User: The target is the ribonuclease VapC from Thermodesulfobacteriota: MGYMLDTNTCINLIKHRPASIQKKLSSIAVGEVAVSSMVAAELWYGVANSRKKKENQEALEDFFHHVDVLHWPKEAARLYGEIRTELKRNGTPIGAMDLLIAVHGMFLNTILVTDNEKEFAQVPGLKIENWVNR

The starting binder is a nanobody, numbered sequentially along its chain: QVQLQESGGGLVQAGGSLRLSCAVSGSISNITAMDWYRQAPGKQRELVASLIGNGYTLYADSVKGRFTITRDNAKNTVYLQMNSLKPEDTAVYYCHALYLVSRRESELRYYWGQGTQVTVSS

Predicted structure:
Amino acid sequence: MGYMLDTNTCINLIKHRPASIQKKLSSIAVGEVAVSSMVAAELWYGVANSRKKKENQEALEDFFHHVDVLHWPKEAARLYGEIRTELKRNGTPIGAMDLLIAVHGMFLNTILVTDNEKEFAQVPGLKIENWVNR
Amino acid sequence: QVQLQESGGGLVQAGGSLRLSCAVSGSISNITAMDWYRQAPGKQRELVASLIGNGYTLYADSVKGRFTITRDNAKNTVYLQMNSLKPEDTAVYYCHALYLVSRRESELRYYWGQGTQVTVSS
């Protein structure tokens, strides 16, 4: 249906602008690419923690003109709890922030775009693409 | 408008099976979660099963291993297969949907069916 980007994919878009990601983005209809508010929080942390705050703020604000930032829906909270418990039971936990991002994408029936395929592949039912590899 | 209509309830003996259907009058692809709830007389309504997002399922402990929620996109229908039924499963069963009205606005709406009676005799 649509795509949701993880934090590292957004950073690559903003800072490195790799041709593979730009090519993929140009093939996708307007309004089909989004980020979670959790990703937005991580990106703003990156700005606040950076040495070039003004430059990085301007780049981030420009990026947000091109993707939708979606509220993390409270209705996804039960899914988060269930998947976290399942991952613990399987001995394959992932970071809490990464799981919030993944659950948001699952709840909305989207494809998560990430270059951390090994970690996110552990999430049951999550659809993943990696745009950095081509 | 989305409408949900349950069917398939009835009387069954303990150990028997029933399959409930929930027909959706809108696009089923816009539903982010489809739930079955039940309410026994004098009790609060309780969640029985959910089908969330791209197909993640969860179940109440009391029905795990006996009930299965599934989705048929071609028929715009969600099913609850109920096996090994017990008298404690006697209730009105309700279909419930979270419908994504606008992804950009993060707008969700809730819809309830009218319910279907399931009675399990001992």

Where does it sit?

Expert: Its CDR2 lies against a helical surface that includes target Leu79, Ile83 and Phe107, while CDR3 reaches target Glu32, Asp68, Leu70 and Glu75. Every structure and effect described here is computed rather than measured. Each trial modifies the reference, meaning the best design so far.

User: Is the Asn30Tyr, Tyr56Arg, Ser106His variant predicted to strengthen or weaken binding?

Expert: To weaken it greatly. In the reference, binder Tyr56 rests on target Leu79, Ile83, Met106 and Pro124 and hydrogen-bonds to Glu86. Arginine may suit that greasy patch poorly, but the variant cannot be placed reliably, so the cause is uncertain.

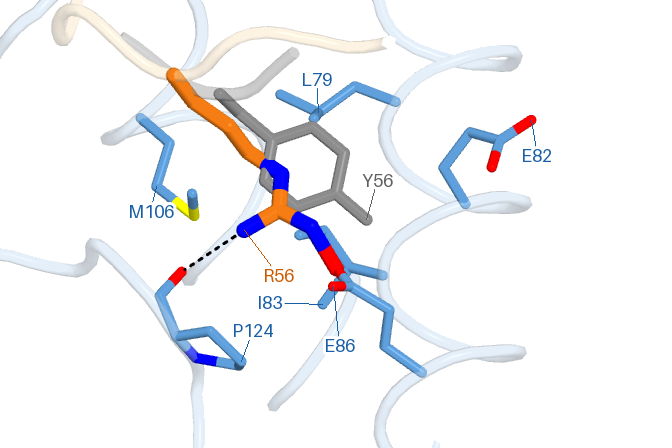
Tyr56Arg, with the old side chain gray, the new one orange and target residues, including Leu79, Ile83 and Glu86, blue. Only one of the repeated predictions is pictured each time, with dashes for its possible hydrogen bonds; the discussion ignores those that don't recur across predictions.

User: Explain what Thr32Ile with Leu108Pro does to binding.

Expert: The pair impairs predicted binding. Binder residue 32 still meets target Phe107, but proline at binder 108 loses that ring, as does binder Ile52. Poorer coverage of Phe107 may be the cost.

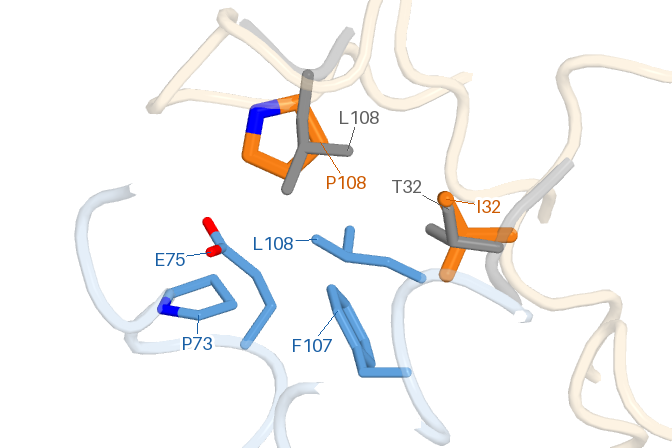
Leu108Pro and Thr32Ile near target Glu75 and Phe107.

User: Should Thr32Ile with Arg104Ala and Leu108Met be avoided?

Expert: Not necessarily; predicted binding is about the same, and the reference stays. Binder Ile32 adds target Leu108, and the methionine adds target Pro73. These gains may offset losing the salt bridge to target Asp68 and binder Tyr110's hydrogen bond to target Glu75.

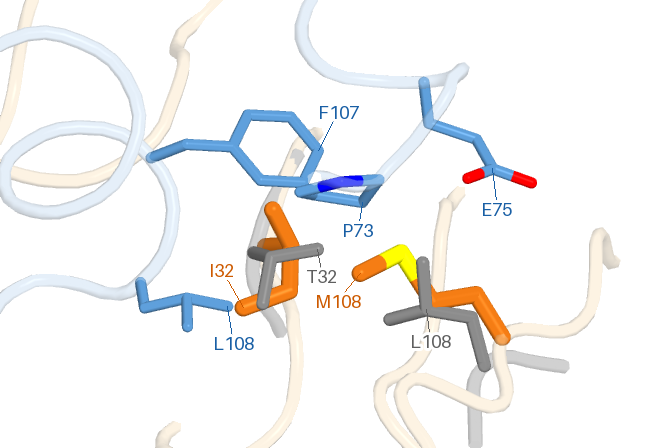
Leu108Met and Thr32Ile near target Pro73, Phe107 and Leu108.

User: Do Asn54Ser, Arg103Glu, Arg104Ser and Leu108Ile together strengthen or weaken binding?

Expert: They are predicted to weaken it. Replacing the arginines removes hydrogen bonds to the backbone of target Gly31 and Glu32, plus the salt bridge to Asp68. Glutamate may also be unwelcome in this acidic region. The isoleucine keeps leucine's partners.

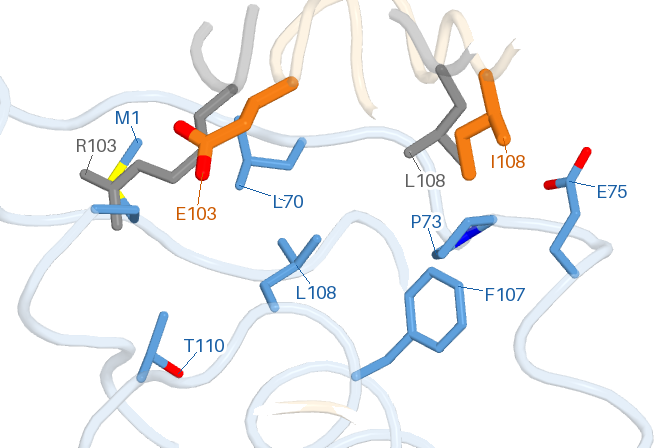
Arg103Glu and Leu108Ile near target Leu70, Glu75 and Phe107.

User: What do Ile52Tyr and Arg103Phe do?

Expert: They enhance predicted binding, and both enter the reference. Binder Tyr52 keeps target Leu79 and Phe107. Binder Phe103 trades arginine's hydrogen bonds for wider packing, adding target Ala34, Leu108 and Thr110 to Glu32 and Leu70. That partly nonpolar surface plausibly suits a ring, though neither change is tested alone.

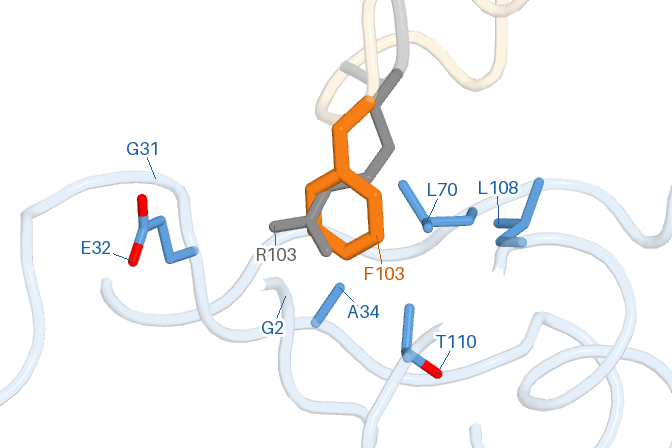
Arg103Phe near target Ala34, Leu70, Leu108 and Thr110.

User: Should Asn54Leu with Arg104Gly be avoided?

Expert: Yes, predicted binding drops. Leucine's side chain cannot replace asparagine's hydrogen bond to the backbone of target Gly125, and contact with target Met106 goes too. Glycine gives up the salt bridge to target Asp68.

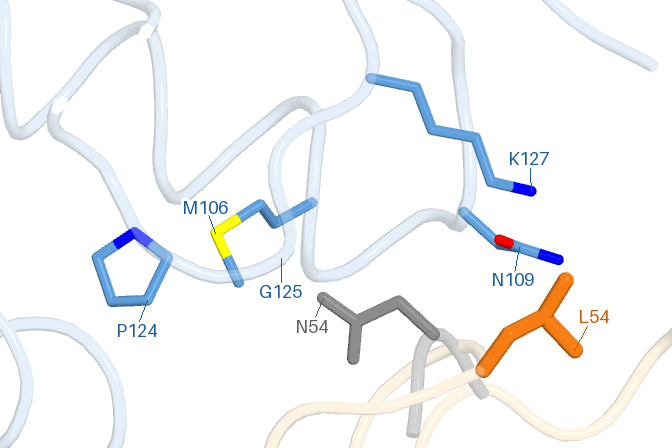
Asn54Leu near target Met106, Asn109 and Gly125.

User: Is Thr32Tyr with Asn54Leu expected to strengthen or weaken binding?

Expert: To weaken it sharply, with no dependable bound arrangement. Binder Thr32 only grazes target Phe107 in the reference. Asn54Leu also appears in the previous, milder loss, so the bulky tyrosine may fit badly, but that is an inference.

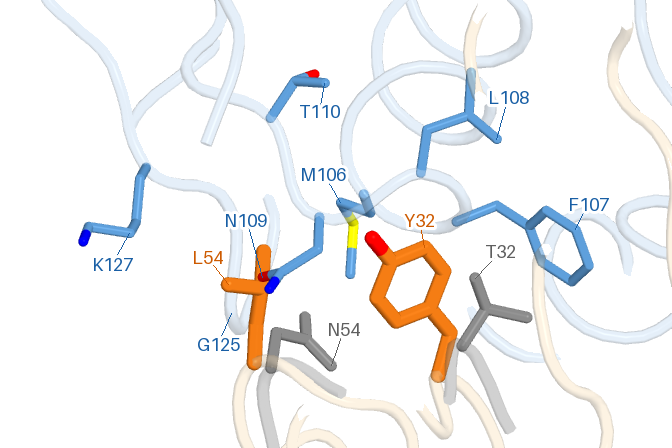
Asn54Leu and Thr32Tyr near target Met106, Phe107 and Asn109.

User: Explain the effect of Leu58Ile with Ser106Val.

Expert: Modelled binding improves, and both are carried forward. Binder Ile58 touches target Arg78 as well as Glu82. Where serine only brushes the target, valine settles against target Leu70 and Pro73. The added nonpolar packing may outweigh lost contacts with target Met106.

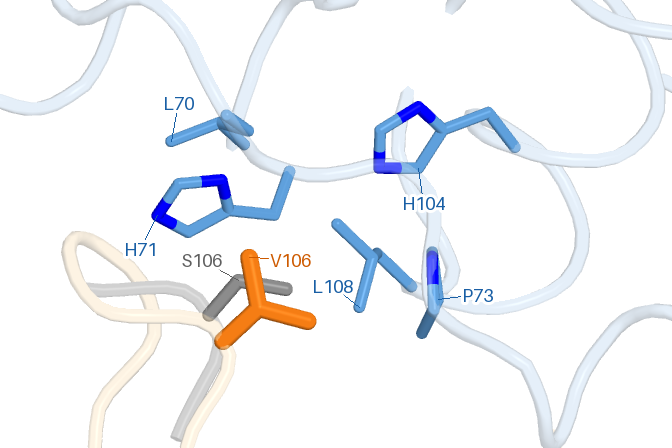
Ser106Val near target Leu70, His71 and Pro73.

User: Should I avoid combining Tyr56Trp, Arg104Pro and Val106Tyr?

Expert: Yes, predicted binding drops steeply, and no trustworthy placement emerges. Proline cannot form the salt bridge to target Asp68, and the larger rings might crowd target Leu79 and Leu70, but the culprit is unclear.

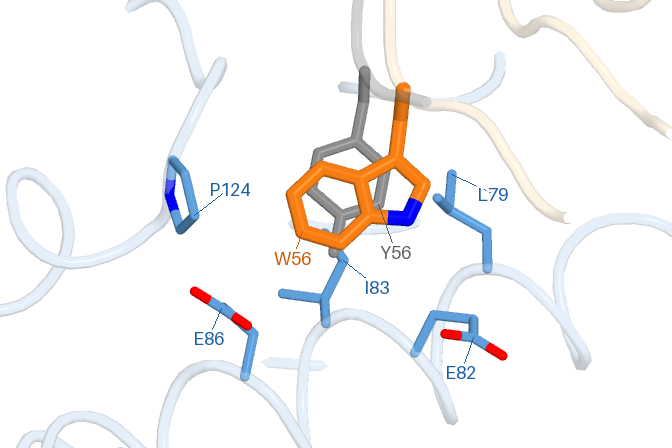
Tyr56Trp near target Leu79, Ile83 and Glu86.

User: Does Arg104His with Tyr110Phe strengthen or weaken binding?

Expert: It is predicted to weaken it. Histidine, usually uncharged, replaces the salt bridge to target Asp68 with a hydrogen bond. Phenylalanine still lies against target Glu75 but lacks the hydroxyl that bonds to it. Either loss could matter.

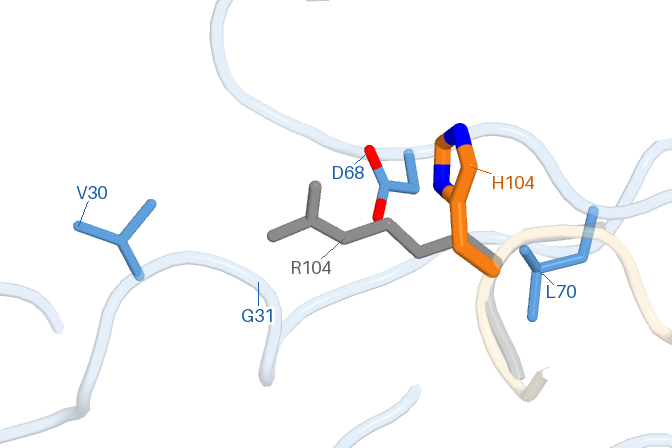
Arg104His near target Asp68 and Leu70.

User: What do Leu100Met, Arg104Lys and Tyr110Arg do?

Expert: They impair computed binding. Lysine preserves the salt bridge to target Asp68, but methionine scarcely reaches target Leu108, and arginine hardly engages target Glu75. An opposite charge apparently does not guarantee a good contact.

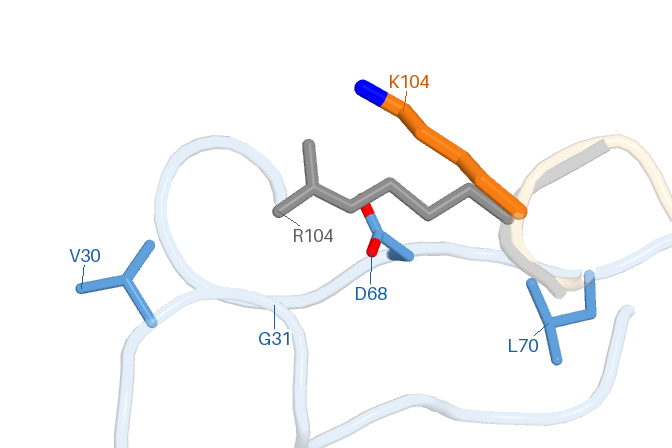
Arg104Lys near target Gly31 and Asp68.

User: Should Gly53Ser with Leu100Ser be avoided?

Expert: Yes, expected binding falls a long way. Binder Ser53 gains contact with target Asn109, but binder Ser100 lets go of target Leu108, and binder Val106 loses target Leu70. Lost hydrophobic packing is a plausible cause.

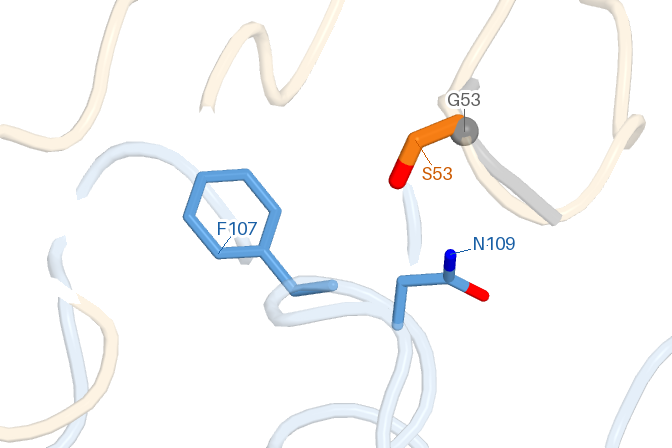
Gly53Ser near target Phe107 and Asn109.

User: Is Gly53Asn with Phe103Ala predicted to strengthen or weaken binding?

Expert: To weaken it greatly. Asparagine meets target Asn109, but alanine keeps only target Leu108, abandoning Ala34, Leu70 and Thr110. Removing the ring probably hurts, although a polar residue at binder 53 features in both this loss and the previous one.

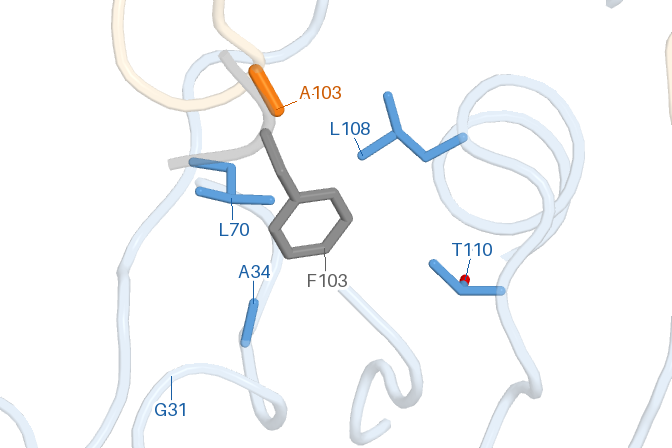
Phe103Ala near target Ala34, Leu70, Leu108 and Thr110.

User: Explain what Thr32Val, Gly53Ala and Asn54Pro do.

Expert: They enhance predicted binding, and all join the reference. Valine keeps target Phe107, while alanine and proline firm up glancing contacts around target Asn109 and Met106. Binder Tyr56 also regains target Met106. Alanine and proline may steady CDR2 by restricting its backbone, but individual contributions cannot be separated.

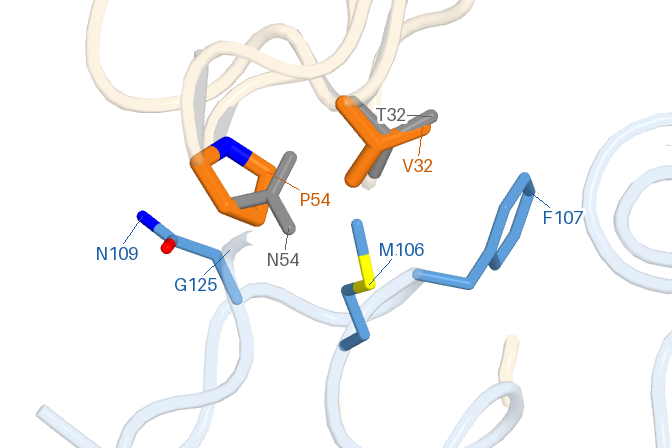
Asn54Pro and Thr32Val near target Met106, Phe107 and Asn109.

User: Should the set Leu98Ile, Val101Leu, Ser102Asn and Glu105Thr be avoided?

Expert: No, it boosts predicted binding and becomes the reference. Binder Thr105 gains a backbone hydrogen bond to target His71, and binder Ile98 keeps target Glu75 while losing Phe107. Binder residues 101 and 102 make no lasting contact before or after. The new bond, or less negative charge near an acidic surface, may help.

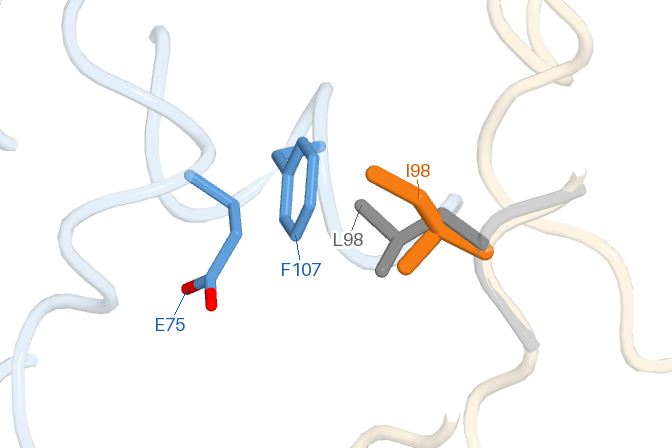
Leu98Ile near target Glu75 and Phe107.

User: Do Tyr52Phe, Tyr56Ile and Phe103Leu strengthen or weaken binding?

Expert: They are predicted to weaken it severely. Binder Phe52 retains its partners, but isoleucine loses target Met106 and the hydrogen bond to Glu86, and leucine touches only target Leu108. Hydrophobicity alone seems insufficient without the reach of the original rings.

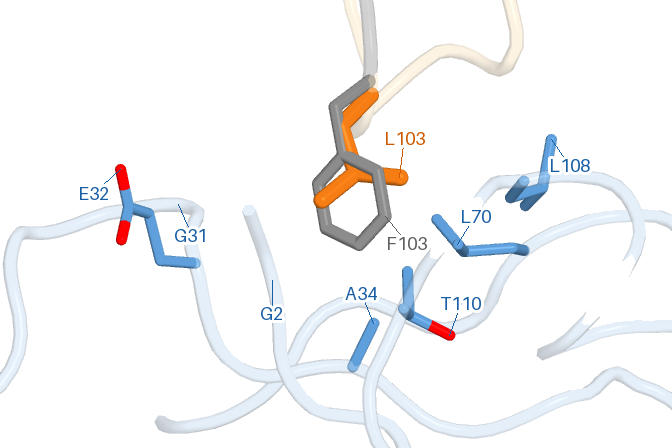
Phe103Leu near target Ala34, Leu70, Leu108 and Thr110.

User: What does Tyr56Met with Ile98Phe do?

Expert: It greatly impairs modelled binding. Methionine merely skims target Leu79, Ile83 and Glu86, losing tyrosine's packing and hydrogen bond. Binder Phe98 still contacts target Glu75, so the tyrosine's removal is the likelier cause, though added bulk could contribute.

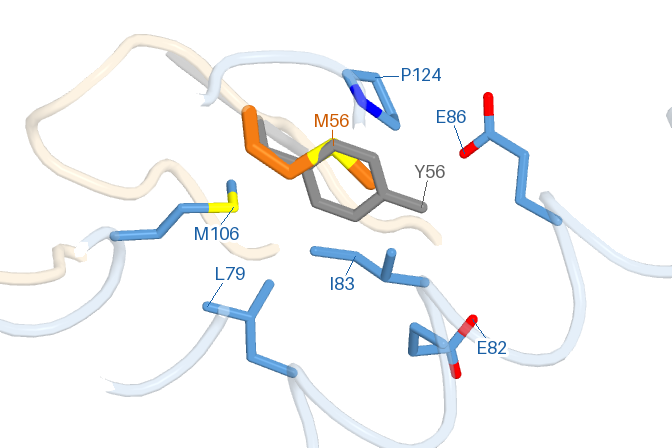
Tyr56Met near target Leu79, Ile83 and Glu86.

User: Which design is best overall?

Expert: The reference carrying Thr32Val, Ile52Tyr, Gly53Ala, Asn54Pro, Leu58Ile, Leu98Ile, Val101Leu, Ser102Asn, Arg103Phe, Glu105Thr and Ser106Val. Its predicted binding is far better than the starting design's, and its interface is modelled with confidence.

Its sequence is: QVQLQESGGGLVQAGGSLRLSCAVSGSISNIVAMDWYRQAPGKQRELVASLYAPGYTIYADSVKGRFTITRDNAKNTVYLQMNSLKPEDTAVYYCHAIYLLNFRTVELRYYWGQGTQVTVSS

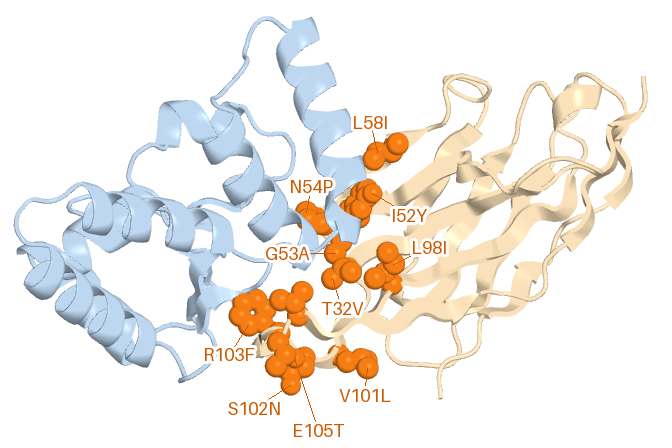
The whole final complex, with the target pale blue, the binder pale orange and side chains that differ from the start as orange spheres.

User: What does this target want from a binder?

Expert: The predictions favor two aromatic anchors, with the caveat that changes always come in groups. Binder Tyr56 covers target Leu79, Ile83, Met106 and Pro124 while bonding to Glu86, and binder Phe103 spans target Ala34, Leu70, Leu108 and Thr110. Every variant replacing either fares far worse.

Around them, the predictions favor binder Val32, Tyr52 and Leu108 against target Phe107, compact alanine and proline at binder 53 and 54, and branched nonpolar side chains at binder 58, 100 and 106. Binder Arg104 and Tyr110 suit target Asp68 and Glu75, although one neutral variant does without both interactions.

They disfavor combinations that replace the anchors, put tyrosine at binder 32, leucine at 54 or proline at 108, or bring small polar side chains to binder 53 and 100.